# Designing a minibinder against Aureobasidium malate dehydrogenase

A tryptophan on a short helix is the landmark of this site on malate dehydrogenase from Aureobasidium. Around it lies a largely hydrophobic surface of helices and loops, with an aspartate close by.

Target sequence, possibly one domain of the enzyme: MTLALPTPSTTSKQNSVPLNGLPDPGALSLKYITLGVGTQNYSCSAAGAIPTSIGAVADLYDASMLMSPSKLSLIPSFAAVAYSTHTWFDLPTLGHHWFSAAGVPTFDLEGKGFLSAKKVSGVPAPSGCIASSIDWLFLEDDGRGVSRNVQAVYRVETAGGNPPATCSKAGVVKVPYAAEYWFYG

Starting minibinder, 64 residues in three helices: MKFSPDDVELIRYIFERRRKRPDVTDNERRAIERAMKLLEKYANNAAKFLKELEKLSKEFEAAR

The predicted pose of the binder on its target:
């Protein structure tokens, strides 16, 4: 008896961003999947104050291994935990993510693209994440004319990054986080 | 909740890359080796692995 093995193409090759209620990418095509690892930064005016978001600072890594058939990636959870030991997460970077002085989310993929972005939509991270985790987001080009090769990005599979409920002292609080960043153009 | 085989491979690569850096301390190398053993033990239970890794990370940071 000979069994014909099915080709795994349809289920294992559906590499579309997990939306979890975010808008679909429309006519845009997937360009890059990256793993972002860094901190969400918060300003504290004094002990007992409510932290105010400054934004993220992160390194972006090529996540071609994350294009496997797994729908739920646990790598951001690992990266966030490993990042809190300062240097255990050590991969070659593909690019960088930060917020400009004007609060503009900015993604520099070096030779692969550049995105100056505006938040369009956000949803809570799904329940079952191992750490308290920041929202999943959809961001689009902000219309300032500086973006290249990419026009939108999803932040999904987030891990960590939420601030303490109240500040312990004045200063900047850096909270480790990781996420997948799926770039469309 | 399980790591995929690809997740395990990437995590192992990250640990090995860090362990092999010329500036790694003996204390850090030992901590990474413990973390790699945790991965072997708990590959089928990602939540347990991450919980144990976090404990190990806090112990390492406290000893720095």

All structures and binding outcomes described here are calculated, with no measurement behind them.

Initially, the binder's M1 and F3 rest on target L74. Helix 1 runs across target I75, F78, F89 and L91, and binder R17 and R21 form salt bridges with target D90. All three helices touch target W88. The starting sequence is the first working design, and a candidate's mutations are kept only if it outperforms the working design in silico.

## K2G/F49K/F60A

K2G/F49K/F60A is a far poorer predicted binder, with no reliable placement on the target. Binder K2 only grazes target L74 beforehand, whereas F49 and F60 lie against target F78 and W88. Losing both aromatic rings, one to a charged lysine, is a plausible cause.

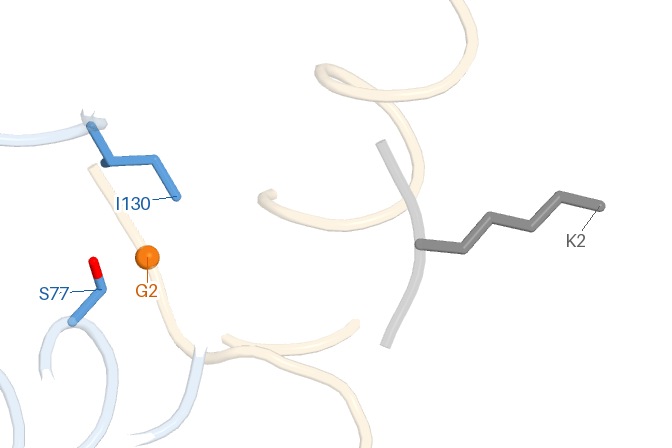
K2G overlaid on the earlier pose near target S77 and I130, with the old side chain gray, the new residue orange and target residues blue. Only one of the repeated predictions is pictured each time, with dashes for its possible hydrogen bonds; a bond that most other predictions lack is treated as absent in the text.

## I14F/R17Y/E61R

I14F/R17Y/E61R underperforms in silico. In helix 1, F14 keeps the isoleucine's partners, while Y17 touches target D90 without the arginine's salt bridge or backbone hydrogen bond. That loss may matter, although binder R18 picks up a salt bridge to D90 and R61 gains a hydrogen bond to the backbone of target H86.

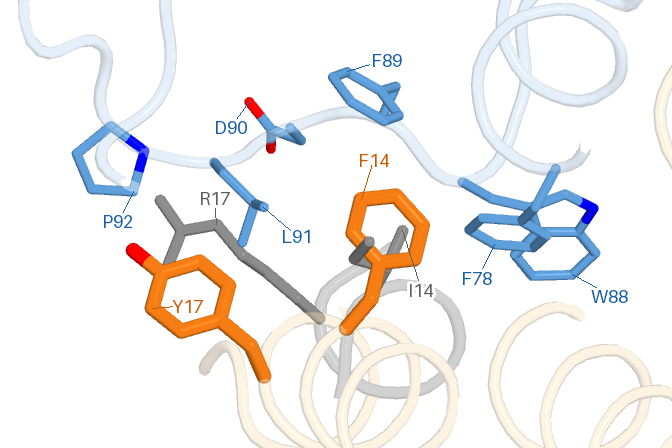
I14F and R17Y beside target F78, F89, D90 and L91.

## M1H/S57A

M1H/S57A leaves predicted binding about the same and is not kept. The binder's first residue moves from target L74 to G128 and C129, and A57 in helix 3 settles against target T85, T87 and W88. Binder R18 and E28 lose their hydrogen bonds to T87, perhaps cancelling the added packing.

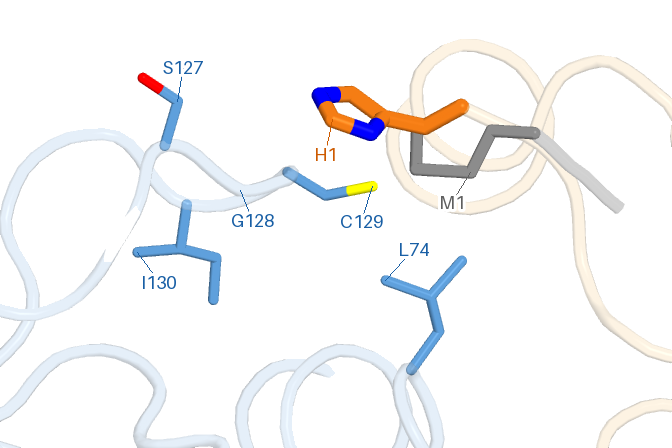
M1H near target L74, G128 and C129.

## Y13E/I14W/F60W

Y13E/I14W/F60W is computed to be unfavorable. The larger W14 extends its reach to target I75, but E13 gives up the tyrosine's contact with target L91, and W60 loses hold of target W88. Extra bulk in one place apparently does not repay lost aromatic packing elsewhere.

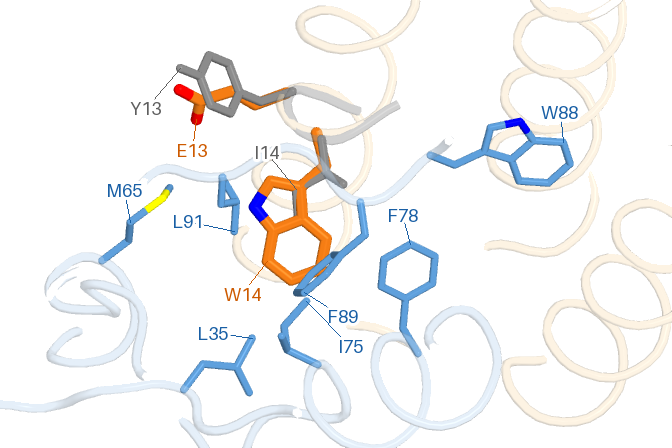
I14W and Y13E with target I75, F78, F89 and L91.

## K20E/S57L

K20E/S57L outperforms the starting sequence in silico and becomes the working design. Binder position 20 has no lasting target contact with either charge. In helix 3, a serine that hardly reaches the surface becomes a leucine lying against target A82 and W88. Filling this hydrophobic space is the likelier explanation, though the mutations are not separated. Elsewhere, binder S4 gains a hydrogen bond to the backbone of target K71, while R17 and R18 lose theirs to the target backbone.

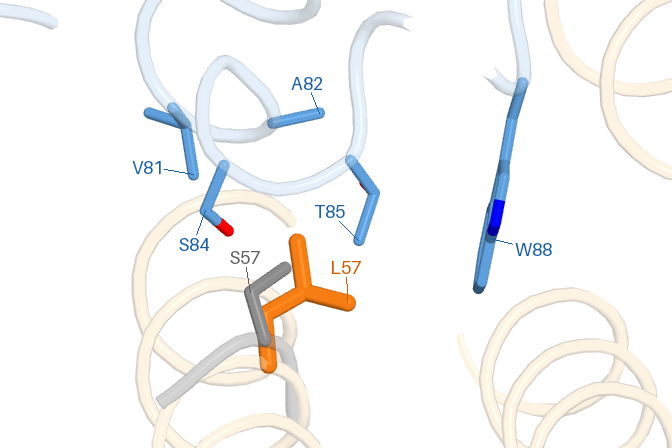
S57L among target V81, A82, T85 and W88.

## S4R/I11L/F15L

S4R/I11L/F15L is predicted to weaken binding greatly. R4 retains the hydrogen bond to target K71, and L11 still meets target I75 and F78. L15 keeps target W88 but loses F78, while binder D7 slips off target L72 and L74. The phenylalanine may be valuable because it spans both target rings.

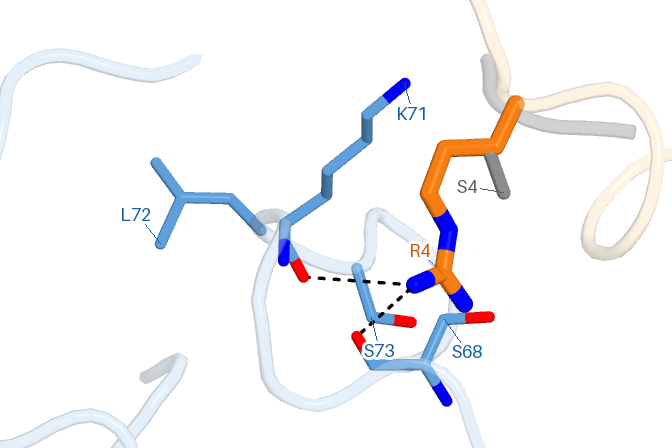
S4R beside target K71, L72 and S73.

## F3M/L53F/E61D

By the model, F3M/L53F/E61D is much less likely to bind. M3 stays on target L74, F53 adds target A82 and W88 to the leucine's partners, and the shorter D61 leaves target S84. Binder F60 also loses W88, so the new ring may crowd helix 3, but the contacts do not explain so large a drop.

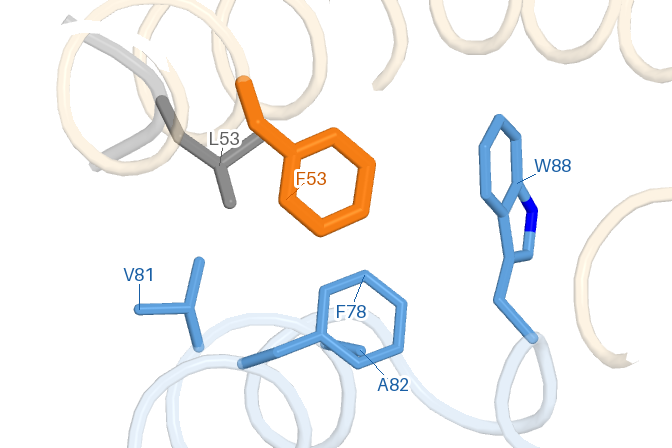
L53F with target F78, V81, A82 and W88.

## M1Q/D7E/L57S

M1Q/D7E/L57S gives a poorer predicted binder. E7 adds a hydrogen bond to the backbone of target S73. However, Q1 loses target G128 and C129, and returning position 57 to serine gives up target A82. The lost packing may outweigh anything the glutamate offers.

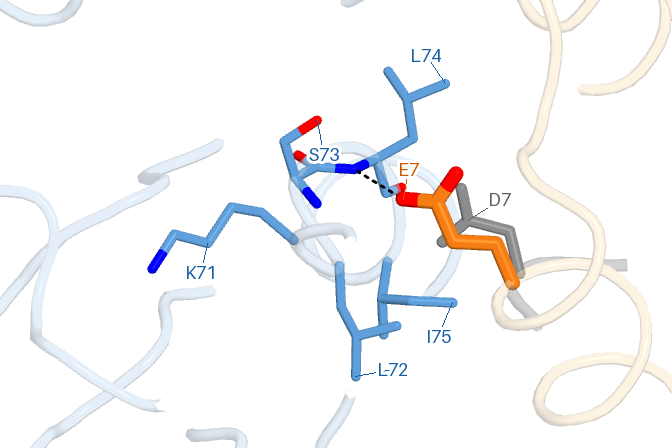
D7E alongside target K71 through I75.

## L10E/Y13A

L10E/Y13A underperforms severely in silico, and no dependable complex emerges. In the working design, these helix 1 residues cover target L72, I75 and L91. Placing a carboxylate against nonpolar side chains while cutting a tyrosine down to alanine probably disrupts that hydrophobic face.

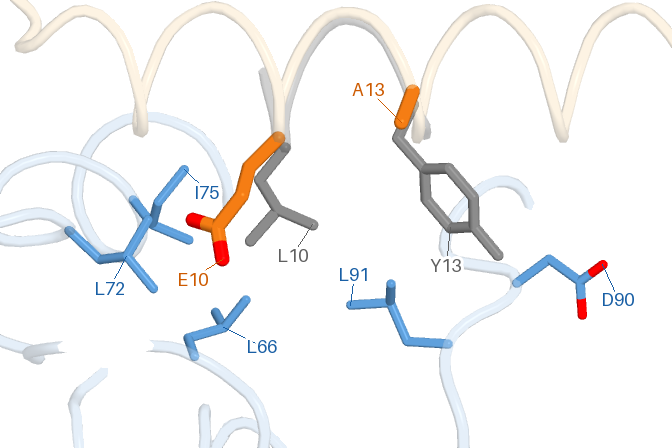
L10E and Y13A overlaid on the earlier pose, with target L72, I75 and L91.

## R18M/E61L

R18M/E61L is computed to be highly unfavorable, leaving the binding position uncertain. Beforehand, binder R18 lies against target W88 and E61 against target S84. Arginine can interact with an indole ring through its positive charge, which methionine lacks, but either mutation could be responsible.

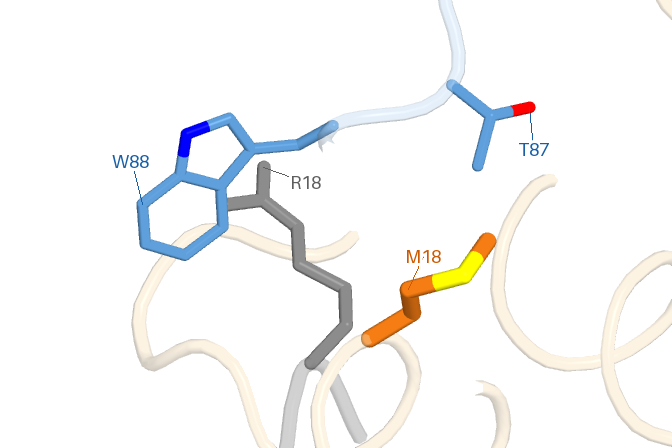
R18M near target T87 and W88.

## F15I/I32A/E54D

Weaker binding is predicted for F15I/I32A/E54D. I15 holds neither target F78 nor W88, both of which the phenylalanine touches. A32 in helix 2 still reaches W88, and position 54 only brushes target V81 either way. The contacts again suggest a role for the ring at position 15.

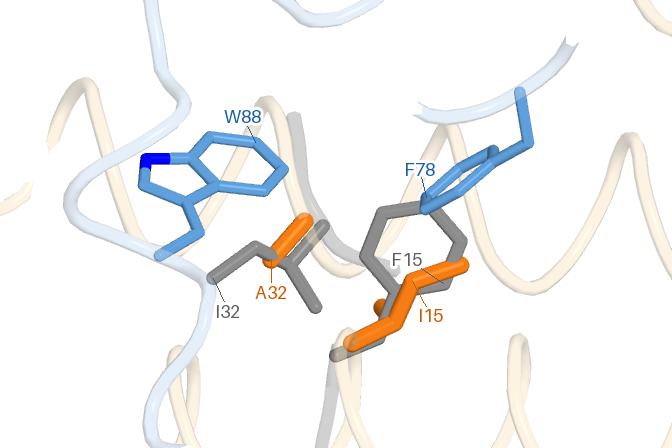
F15I and I32A with target F78 and W88.

## M1F/D7H/E61G

M1F/D7H/E61G is a much poorer predicted binder. H7 trades the hydrogen bond to target L74's backbone for one to K71, and binder S4 loses its own bond there. F1 lets go of target G128, G61 makes no steady contact, and binder L57 leaves target A82. The disturbance seems to involve both ends of the binder.

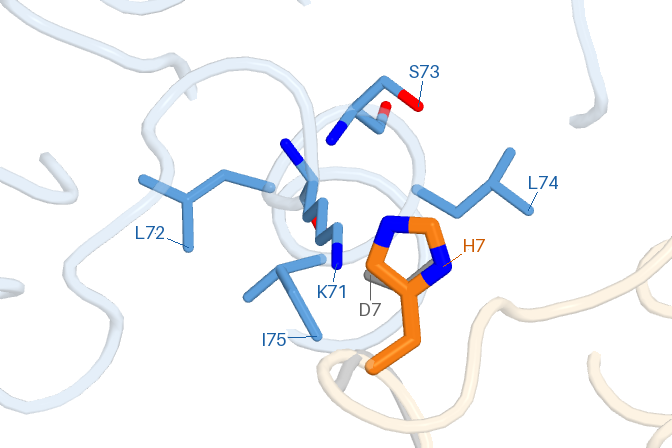
D7H beside target K71, L74 and I75.

## D7E/E9A/F60Y

D7E/E9A/F60Y is predicted to strengthen binding, and all three mutations join the working design. One methylene longer than aspartate, E7 hydrogen-bonds to the backbone of target S73 as well as L74, and also touches K71. Position 9 stays clear of the target, and Y60 preserves the packing on target T85 and W88. The extra backbone bond is a plausible contributor, although D7E also appears in the underperforming M1Q/D7E/L57S, so it guarantees no gain.

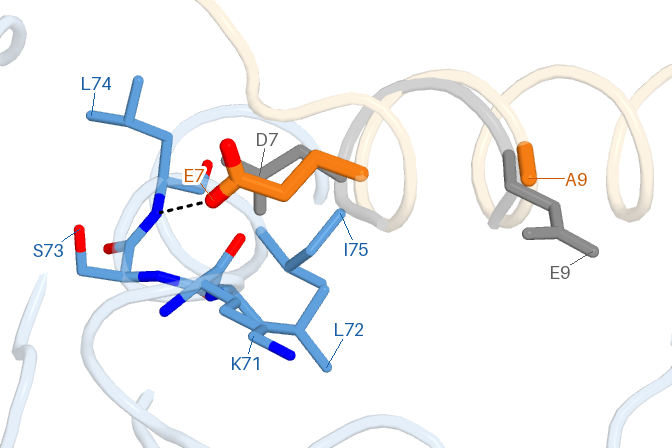
D7E and E9A with target K71, S73 and L74.

## R17K/A31K/A46L

The model makes R17K/A31K/A46L far less likely to bind. K31 now reaches target W88, and L46 meets target L74 and C129, but K17 loses the salt bridge to target D90. Positive charge alone may not replace arginine's reach and geometry, and the two enlarged alanine positions could carry costs of their own.

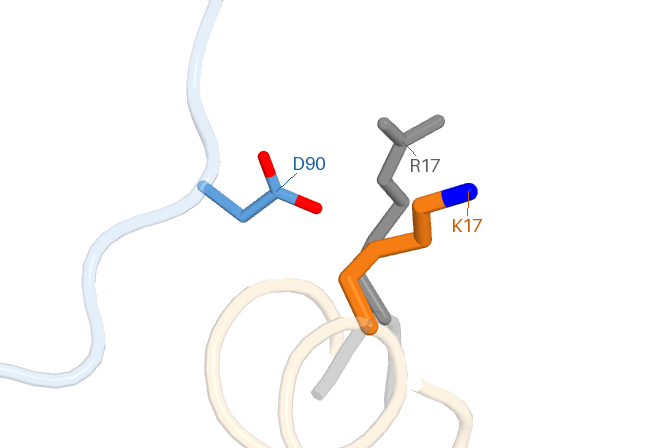
R17K near target D90.

## M1V/N45D

Computed binding is essentially unchanged by M1V/N45D, so the working design stands. V1 only skims target L74 and loses the methionine's contacts with target G128 and C129. Loop position 45 remains off the interface. Packing by the first residue therefore looks dispensable.

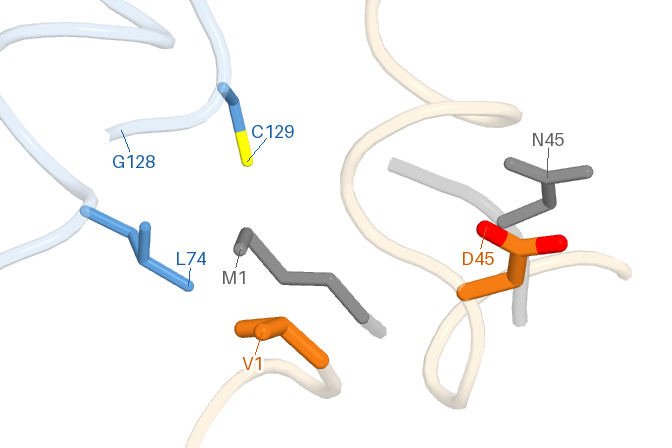
M1V and N45D with target L74, G128 and C129.

## E7D/L10A/L57M

E7D/L10A/L57M underperforms by a wide margin in silico. D7 loses the backbone hydrogen bonds to target S73 and L74, while A10 and M57 keep their predecessors' partners. Aspartate does bond to L74 in an earlier working design, so its length is unlikely to be the whole explanation. The smaller A10 may also support helix 1 less well.

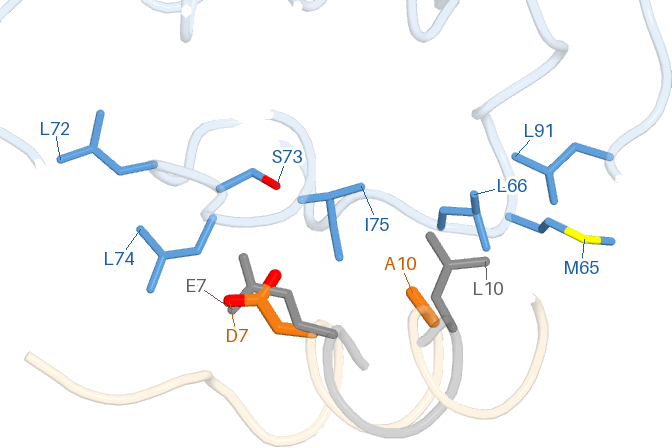
E7D and L10A beside target L66, S73, L74 and I75.

## M1Q/L10F/L57S

The computed effect of M1Q/L10F/L57S is unfavorable. Q1 retains only target L74, and F10 keeps target I75 while exchanging L66 for target L35 and L91. S57 loses the leucine's firm contact with target A82 and W88. This fits a preference for leucine at 57, though both reversions to serine come paired with M1Q.

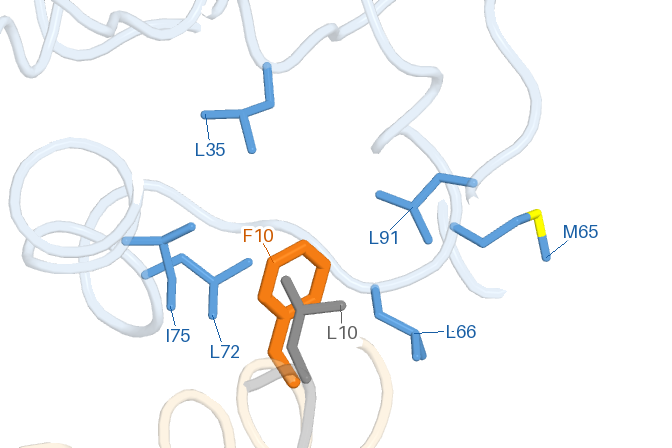
L10F among target L35, L66, I75 and L91.

## E7V/R21H

E7V/R21H is predicted to weaken binding sharply. V7 touches only target I75, and its side chain cannot hydrogen-bond to the backbone of target S73 or L74. H21 gives up just a marginal contact with target D90, making the lost glutamate the more probable cause.

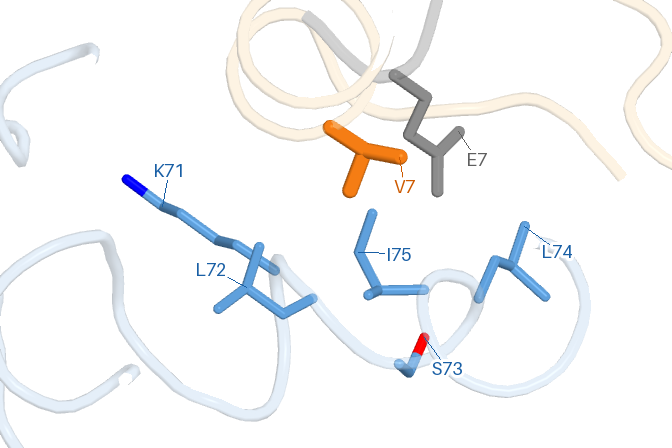
E7V alongside target S73, L74 and I75.

## The design carrying D7E/E9A/K20E/S57L/F60Y

The best design overall combines K20E/S57L with D7E/E9A/F60Y. It is a far better predicted binder than the starting sequence, and its interface is modelled with confidence.

Final sequence: MKFSPDEVALIRYIFERRRERPDVTDNERRAIERAMKLLEKYANNAAKFLKELEKLLKEYEAAR

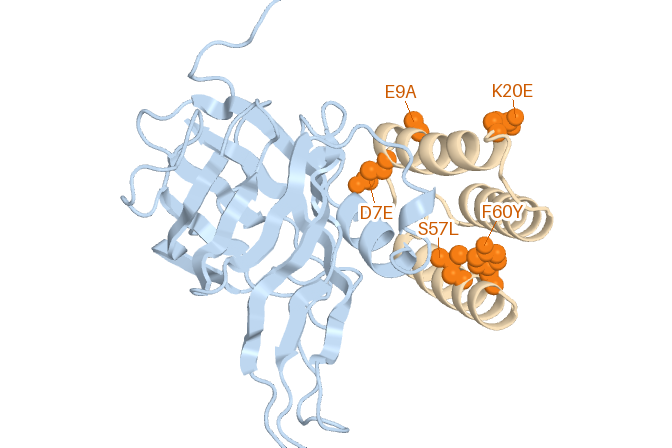
The whole final complex, with the target pale blue, the binder pale orange and side chains that differ from the start as orange spheres.

## What this target wants from a binder

The predictions favor a continuous hydrophobic face with a polar anchor toward each end of helix 1. Because every candidate combines mutations, preferences at single positions remain inferences.

On helix 1, binder L10, I11, Y13 and I14 cover target L66, I75, F78, F89 and L91. Position 15 suits a phenylalanine that spans target F78 and W88. Binder R18, I32, L57 and a phenylalanine or tyrosine at 60 complete the enclosure of W88, with L57 also reaching target A82. Binder L50 and L53 cover target F78 and V81.

The favored anchors are a glutamate at binder position 7, accepting backbone hydrogen bonds from target S73 and L74, and an arginine at 17, paired with target D90. Binder positions 1, 9, 20 and 45 appear to offer the most freedom.

The predictions argue against removing either anchor, putting charges at hydrophobic positions 10, 13 or 49, replacing F15 with an aliphatic residue, or returning L57 to serine. Candidates with bulky aromatics at 10, 14 or 53 also underperform in silico, even where the new ring touches more of the target.